# Packing and Charge on a Lysine-Rich Helical Face of a Microscilla Lipoprotein

The site poses a mixed chemical problem. Oily side chains form a narrow strip along helices of the target, and lysines crowd its edges, with a few acidic and polar groups among them. A binder has to cover the strip with nonpolar surface while giving the surrounding charges suitable partners.

The target is a putative lipoprotein from Microscilla, and the sequence shown may be only one domain of it. The binder is a 72-residue minibinder.

Target sequence: MLMKNKVSLIFCIPIILLSSCQTKETQVQHSIQQLNQFTTQLLRKTKEKPDLITGIKDAQEYLTANKNNMRQHIELTKTTSRVQVSEKTMKAWQAAVTANLTKVETLKKVHIGQALQNEELAKQLNKLVKEYKDLLQK

Starting binder sequence: SEELLRRMLRIMDKVMDNKDPELFRMYSKLGAKFLRVEAGGGSEEEQASVAADMEELEKKIREKAREAAAAQ

Here is the predicted structure of the unmutated complex.
């Protein structure tokens, strides 16, 4: 019984598993970079216009256009096994989530003076920050 | 003060999650007062007056939430 294909398949399984673990590690590290870039671009949109409400709406449009891609990165990290990815990398992801959440929450502190005097601005700012948090925490 | 600022931010979140014109009117009045007190250096008396207004609005928010829950 010559079963070279069975022996080759069995022998290749450990190699495939090791490559998958390296790929997952690299994927999570890429996702950290994508989260940082996503947040940086979102915040930049809030500053690109002299009118703050327009800037917030532009940031909302950016969030909407990119949230599905960012959700895929977030889901990848959530479903990744601890056997597939180092604890250091998973801690780096969690730190990135916390830091970026803090950055976006700070928008409310920075603009509170205007938001307390302008209902439309307060609504748009609250909407943007809430949708960003929902994306990262769900 | 940082404590009052954090409380004001929480109130803003709760009012914006609610589409009640009365809550927004109270929020607008409170916000104007908060800004005046913080800009003026805020005496203990002025800060206590802002905190009392914050408490009144927080109570109203809870009241509205109970009314909404009871209407279901």
């Amino acid at each position: 019984m010559l079963m070279k294909n069975k022996v080759s398949l069995i022998f290749c399984i450990p190699i495939i598993l090791l490559s998958s673990c390296q790929t997952k590690e690299t994927q999570v590290q890429h996702s950290i970079q994508q989260l940082n870039q996503f947040t940086t671009q979102l915040l930049r949109k809030t500053k690109e216009k002299p009118d703050l409400i327009t800037g917030i709406k532009d940031a909302q449009e950016y969030l909407t256009a990119n949230k599905n891609n960012m959700r895929q990165h977030i889901e990848l990290t959530k479903t990744t096994s601890r056997v597939q990815v180092s604890e250091k990398t998973m801690k780096a992801w969690q730190a990135a989530v916390t830091a970026n959440l803090t950055k976006v929450e700070t928008l409310k502190k920075v603009h509170i003076g205007q938001a307390l005097q302008n209902e439309e601005l307060a609504k748009q700012l609250n909407k943007l920050v809430k949708e960003y948090k929902d994306l990262l925490q769900k | 003060s940082e404590e009052l600022l954090r409380r004001m931010l929480r109130i803003m979140d709760k009012v914006m999650d609610n589409k009640d014109p009365e809550l927004f009117r109270m929020y607008s009045k409170l916000g104007a007062k908060f800004l005046r007190v913080e800009a003026g250096g805020g005496s203990e008396e002025e800060q206590a007056s802002v905190a009392a207004d914050m408490e009144e609005l927080e109570k109203k928010i809870r009241e509205k939430a109970r009314e909404a829950a009871a209407a279901q």

In the starting model, two binder helices lie against the target. On helix 1, L5 and L9 cover target residues K109 and I112, with L9 also reaching K108. M8 meets L116, and M16 sits among A122, K123 and N126. Three acidic binder residues form salt bridges with target lysines: E2 with K109, D13 with K108, and D17 with K130. On helix 2, F24 rests against E119, Y27 against L116, and L35 against G113 and L116.

All structures and binding effects described here are computed estimates, not measurements, and would need experimental confirmation. The starting design is the first reference. A replacement set joins the reference only when it is predicted to improve on it.

## Trial 1: M16→E

Relative to the reference, M16→E is predicted to bind far worse, so M16 stays. This helix 1 residue nestles against target residues A122, K123 and N126 in the reference. The model gives no reliable placement for E16, so its new contacts cannot be described. A likely reason for the loss is that a charged side chain is a poor substitute for methionine's nonpolar surface beside A122, even with a lysine nearby.

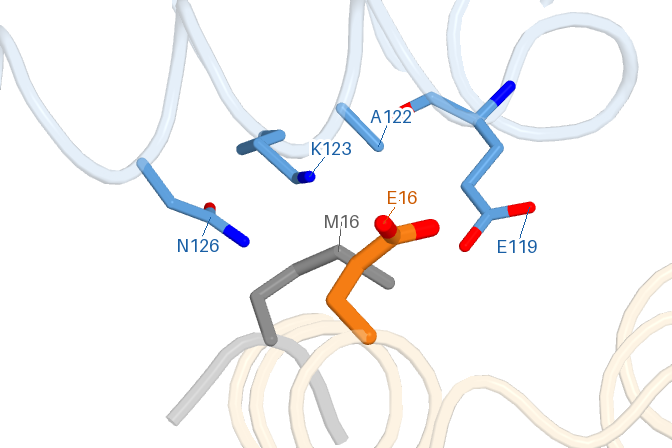
Close-up of M16→E, with the old side chain in gray, the new one in orange, and target residues E119, A122, K123 and N126 in blue. In every panel, a dashed line is a polar contact in that particular model; the text counts only contacts that most of the models share.

## Trial 2: M8→Y + L9→W + F34→I

The predicted consequence of M8→Y + L9→W + F34→I is strongly weakened binding, and the reference is unchanged. Before replacement, M8 covers target L116, L9 lies over K108, K109 and I112, and F34 on helix 2 only grazes L116. None of the three new side chains can be placed with confidence. Two larger aromatic groups may fit poorly on helix 1, but the three replacements arrive together and the loss cannot be assigned to any one of them.

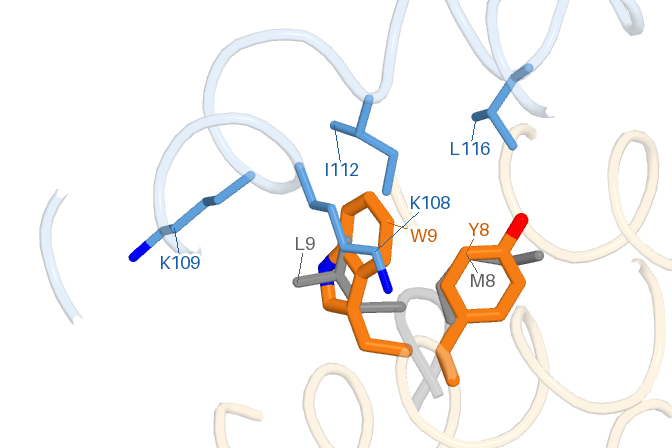
Close-up of L9→W and M8→Y, with target residues K108, K109, I112 and L116.

## Trial 3: L35→K

The trial places lysine at position 35 of helix 2, and the predicted verdict is a plain loss. The reference keeps L35, which contacts target residues G113 and L116. Where K35 would settle is uncertain in the model. The outcome is consistent with a charged group being unwelcome next to L116, where leucine offers a nonpolar match.

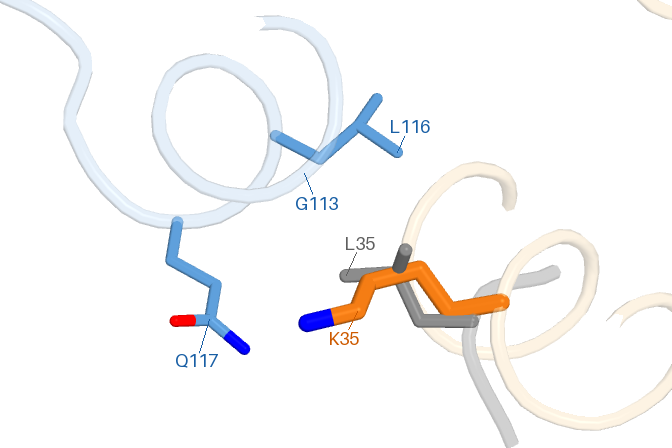
Close-up of L35→K, with target residues G113, L116 and Q117.

## Trial 4: L9→V

With L9→V introduced, the predicted affinity of the binder for the target holds about steady, and the replacement is not carried forward. V9 keeps all three of leucine's contacts, with target residues K108, K109 and I112, and M12, about one turn along the binder helix, now reaches I112 as well. Valine is smaller than leucine but still nonpolar, which probably explains why so little changes.

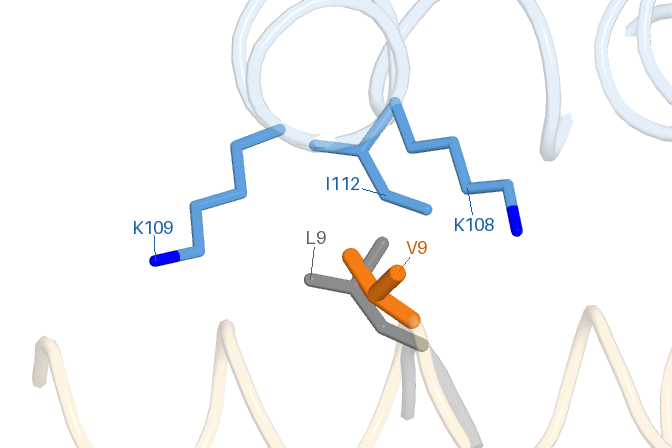
Close-up of L9→V, with target residues K108, K109 and I112.

## Trial 5: L9→A + F34→T + L35→Q

Relative to the reference, L9→A + F34→T + L35→Q is predicted to bind far worse, and all three original residues remain. L9 covers target residues K108, K109 and I112, L35 covers G113 and L116, and F34 makes only slight contact with L116. The replacements have no dependable modelled positions. Together they remove a good deal of nonpolar surface, a plausible reason for the loss, though this trial does not show how much each one contributes.

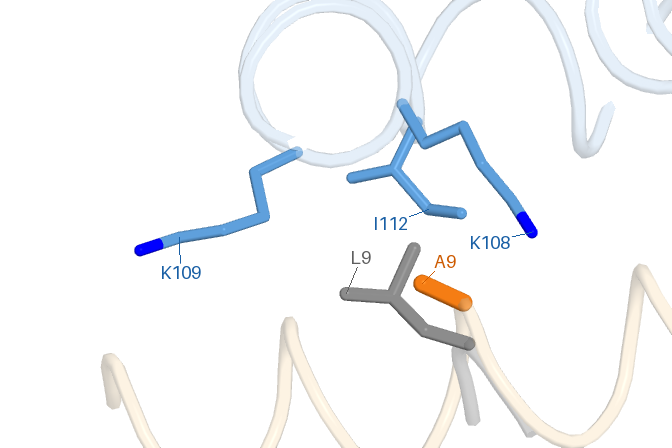
Close-up of L9→A, with target residues K108, K109 and I112.

## Trial 6: F24→W

The predicted consequence of F24→W is greatly strengthened binding, and W24 enters the reference. On helix 2, F24 touches only target E119. W24 keeps that contact and adds L116, N118 and A122, while M12 on helix 1 now meets I112. The larger aromatic surface of tryptophan probably lets one side chain cover both the nonpolar and the polar parts of this patch.

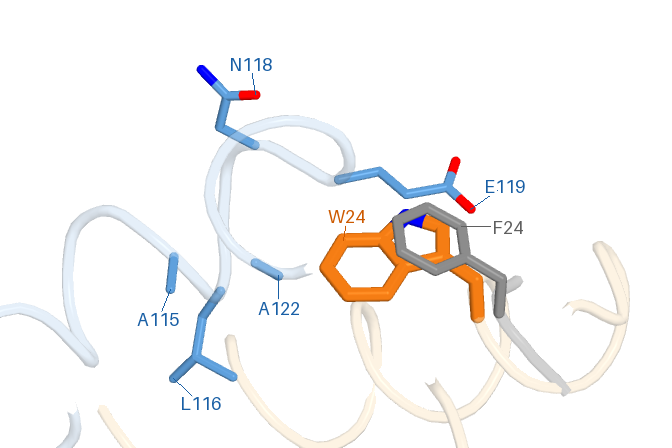
Close-up of F24→W, with target residues A115, L116, N118, E119 and A122.

## Trial 7: L9→V

The trial repeats valine at position 9, now alongside W24, and the predicted verdict is neutral. The reference retains L9. V9 still lies against target residues K108 and K109 but no longer makes leucine's contact with I112, while M12 gains a contact with K108. As before, a modest reduction in nonpolar size appears to be tolerated here.

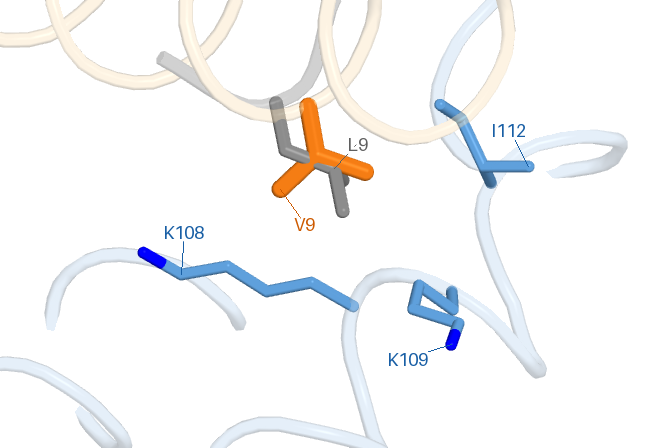
Close-up of L9→V, with target residues K108, K109 and I112.

## Trial 8: W24→N

With W24→N introduced, the predicted affinity of the binder for the target falls sharply, so W24 stays. Tryptophan's broad contact with target residues L116, N118, E119 and A122 shrinks to a hydrogen bond between N24 and E119. M8, F34 and L35 pick up contacts with I112, L116 and Q117 respectively, but M12 leaves I112 and the S28 side chain loses its hydrogen bond to the backbone of L116. One polar interaction probably cannot repay the lost aromatic surface.

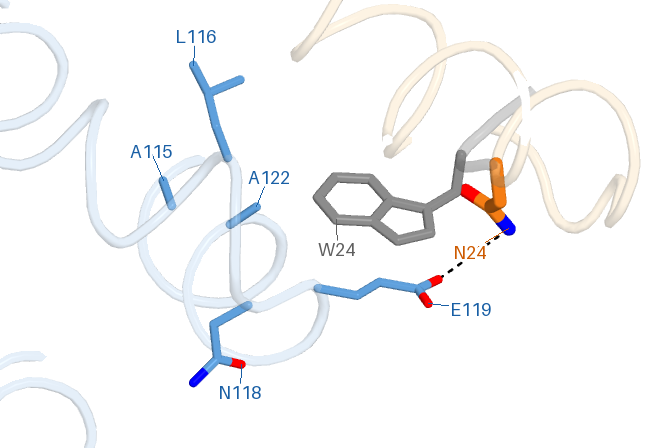
Close-up of W24→N, with target residues A115, L116, N118, E119 and A122.

## Trial 9: L9→A

Relative to the reference, L9→A is predicted to bind far worse, and leucine is kept. Here the replacement stands alone. A9 only skims target residues K108 and I112 and does not reach K109, while M12 shifts from I112 to K108. Alanine's small side chain probably leaves too little nonpolar surface at a place where valine still holds on.

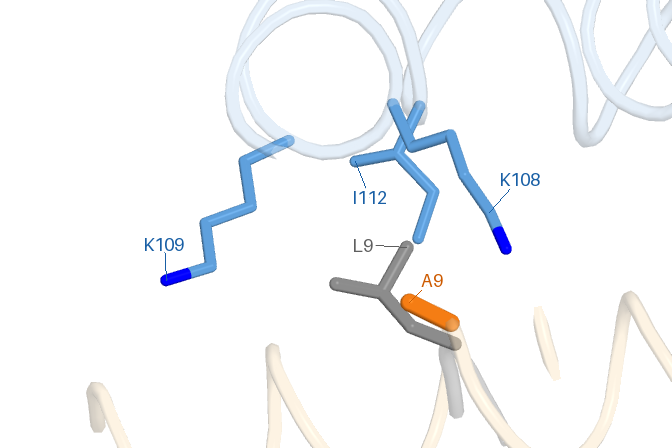
Close-up of L9→A, with target residues K108, K109 and I112.

## Trial 10: Y27→W

The predicted consequence of Y27→W is plainly weakened binding, and Y27 remains in the reference. W27 still contacts target L116, as tyrosine does, but its surroundings change: W24 loses its own contact with L116, and M12 moves from I112 to A122. A likely reason is that the bulk of a second tryptophan crowds W24 away from the same leucine.

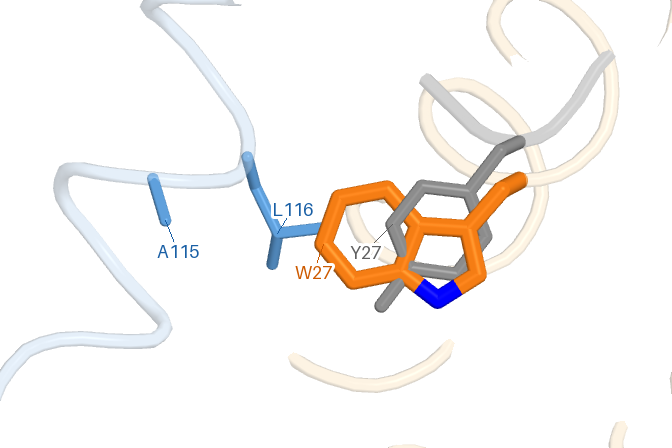
Close-up of Y27→W, with target residues A115 and L116.

## Trial 11: M8→I + M12→S + D13→E

The trial alters three helix 1 positions at once, and the predicted verdict is a large loss. None of the replacements is carried forward. In the reference, M8 covers target L116, M12 covers I112, and D13 forms a salt bridge with K108. The model is unsure where any of the new side chains lies. Serine's small, polar side chain is a poor match for I112 and may contribute, but the set does not separate its effect from the other two.

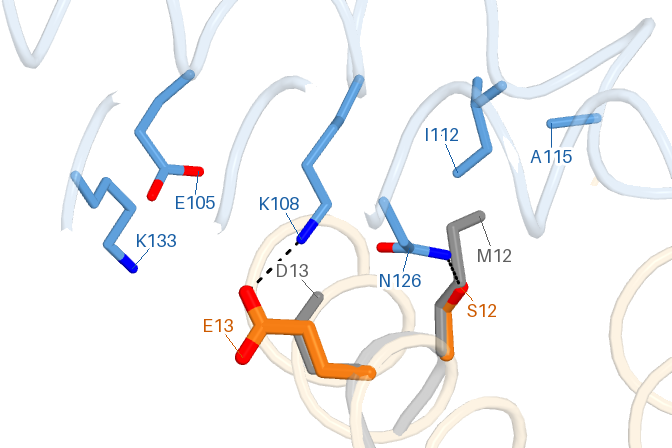
Close-up of D13→E and M12→S, with target residues E105, K108, I112, A115, N126 and K133.

## Trial 12: W24→M

With W24→M introduced, the predicted affinity of the binder for the target falls plainly, and W24 is retained. M24 contacts only target E119, giving up L116, N118 and A122. Elsewhere M8 gains I112, F34 gains L116 and D17 gains a hydrogen bond to N126, while M12 loses I112, L35 loses G113 and S28 loses its hydrogen bond to the L116 backbone. Methionine is nonpolar but lacks tryptophan's broad aromatic surface, which probably matters here.

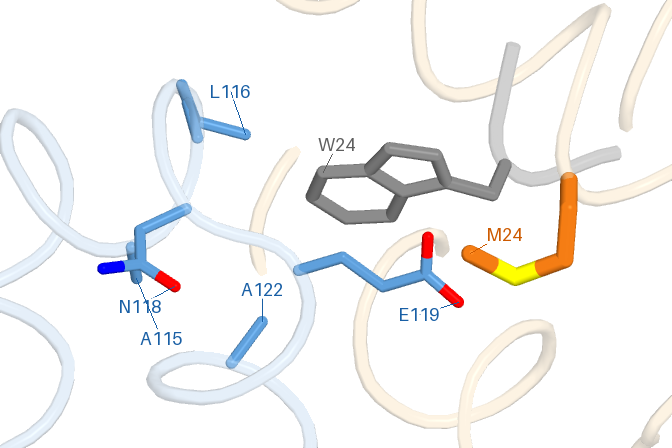
Close-up of W24→M, with target residues A115, L116, N118, E119 and A122.

## Trial 13: Y27→L

Relative to the reference, Y27→L is predicted to bind better, and L27 joins W24 in the new reference. L27 keeps the contact with target L116. M8 also gains I112 and D17 gains a salt bridge with K130, while M12 leaves I112 and S28 loses its hydrogen bond to the L116 backbone. A compact, wholly nonpolar side chain is probably a closer match to the target leucine than tyrosine.

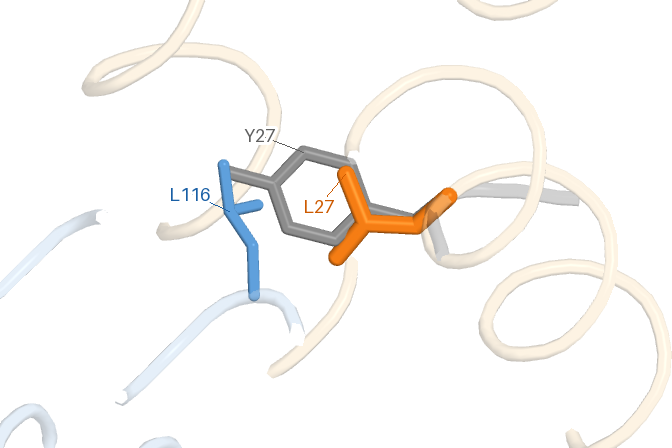
Close-up of Y27→L, with target residue L116.

## Trial 14: L5→F + D17→E + F34→L

The predicted consequence of L5→F + D17→E + F34→L is severely weakened binding, and the reference keeps its original residues. F5 holds target I112 but loses K109. D17 has both a hydrogen bond to N126 and a salt bridge with K130, whereas E17 makes no lasting contact. L34 loses F34's slight touch on L116, and L35 leaves L116 too. The lost polar and charged partners at position 17 may matter, though the three effects cannot be separated.

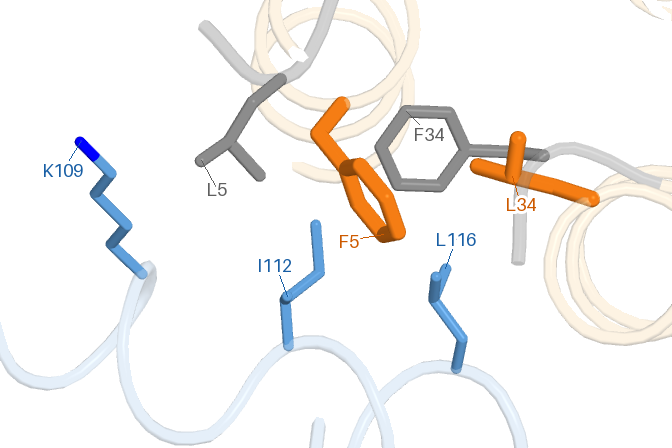
Close-up of L5→F and F34→L, with target residues K109, I112 and L116.

## Trial 15: L9→V

The trial places valine at position 9 with both W24 and L27 present, and the predicted verdict is neutral. L9 stays in the reference. V9 retains target residues K108 and K109 without leucine's contact with I112, and W24 loses A122. The nonpolar surface that valine keeps against the lysines probably offsets much of the change.

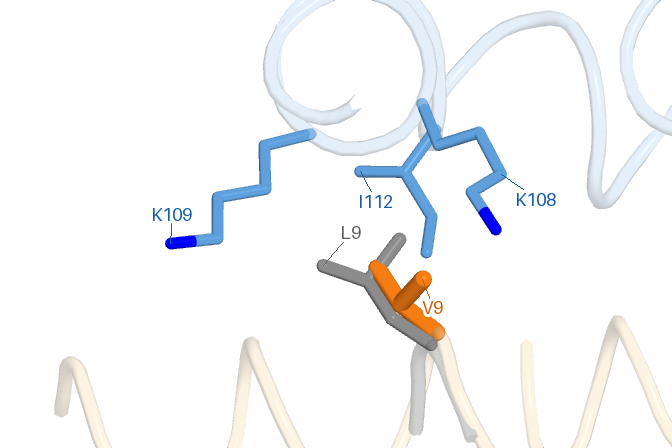
Close-up of L9→V, with target residues K108, K109 and I112.

## Trial 16: S28→L

With S28→L introduced, the predicted affinity of the binder for the target falls steeply, and serine is kept. S28 only brushes target L116, and L28 does little more, lightly touching L116 and Q117. W24 gains a hydrogen bond to E119 and F34 gains L116, but D17 loses its salt bridge with K130. That lost charge pairing may contribute, yet the contacts do not fully explain so large a drop.

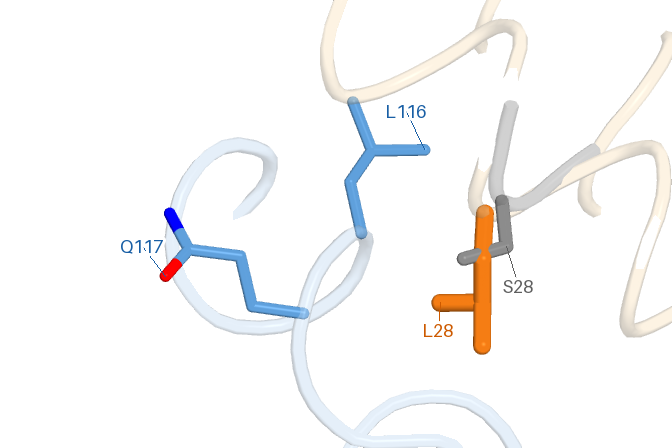
Close-up of S28→L, with target residues L116 and Q117.

## Trial 17: L9→V + M12→L + D13→E

Relative to the reference, L9→V + M12→L + D13→E is predicted to bind better, and all three replacements are carried forward. V9 keeps target residues K108, K109 and I112. L12 contacts I112, where M12 had met A115. E13 preserves the salt bridge with K108 and also lies against that lysine, although it sits near the like-charged E105. Since valine alone is neutral in three earlier trials, the gain probably depends on M12→L, D13→E or the combination, but no trial isolates which.

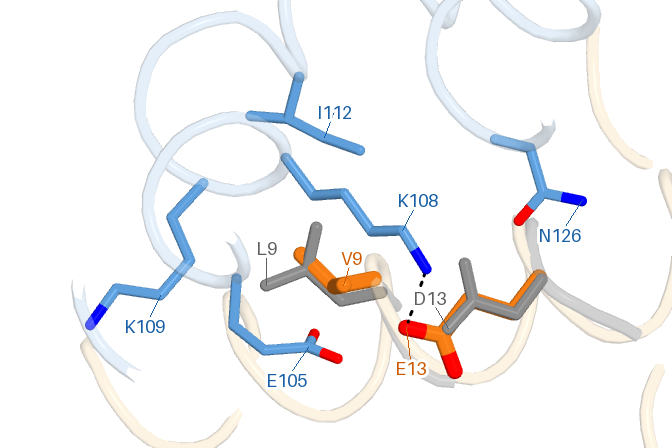
Close-up of L9→V and D13→E, with target residues E105, K108, K109, I112 and N126.

## Trial 18: K14→M

The predicted consequence of K14→M is essentially preserved binding, and K14 remains. Neither side chain has a steady contact with the target. W24 does lose its contact with L116, with no clear predicted penalty. The simplest inference is that position 14 lies outside the working interface, so its chemistry has little direct influence.

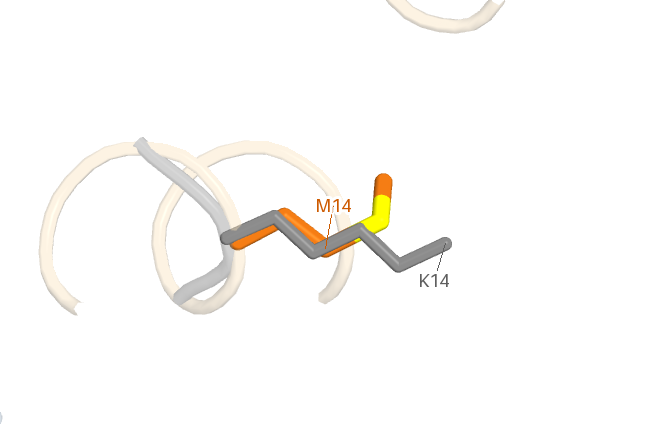
Close-up of K14→M, where no target residue is close enough to be drawn.

## The resulting design

The best design is the reference set in trial 17. It differs from the starting binder by L9→V, M12→L, D13→E, F24→W and Y27→L, and is predicted to bind far better than that starting point.

Final binder sequence: SEELLRRMVRILEKVMDNKDPELWRMLSKLGAKFLRVEAGGGSEEEQASVAADMEELEKKIREKAREAAAAQ

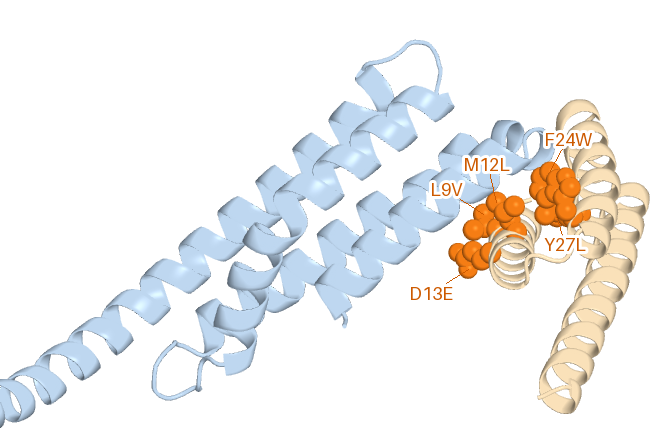
The whole final complex, with the target in pale blue, the binder in pale orange, and the side chains that differ from the start as orange spheres.

## What this target wants from a binder

The predictions favor a nonpolar core spread over both binder helices. Position 24 is the clearest case: tryptophan, spanning target residues L116, N118, E119 and A122, is favored over phenylalanine, methionine and asparagine. Position 27 favors leucine against L116, ahead of tyrosine, with tryptophan worse still. Position 9 accepts leucine or valine near K108, K109 and I112, but alanine appears too small. Position 16 favors methionine over glutamate beside A122, and position 35 favors leucine over lysine near G113.

Charge belongs at the edges. In the final model, E2, E13 and D17 pair with target lysines K109, K108 and K130. Aspartate and glutamate both pair with K108 from position 13, but which is better remains unresolved. Keeping D17 is the cautious choice, since its only replacement, glutamate, is tested within a losing set.

Other lessons are less certain. Leucine at position 12 belongs to a favorable set and serine to a poor one, without either being isolated. Changes at positions 5, 8 and 34 appear only in losing combinations, so they give no separate verdict. Serine at position 28 is best left alone, even though its contacts do not fully explain why. The predictions advise against putting charge into the nonpolar strip, trimming its side chains too far, or assuming that a bigger aromatic group always helps: tryptophan is favored at position 24 and disfavored at position 27, only three residues away.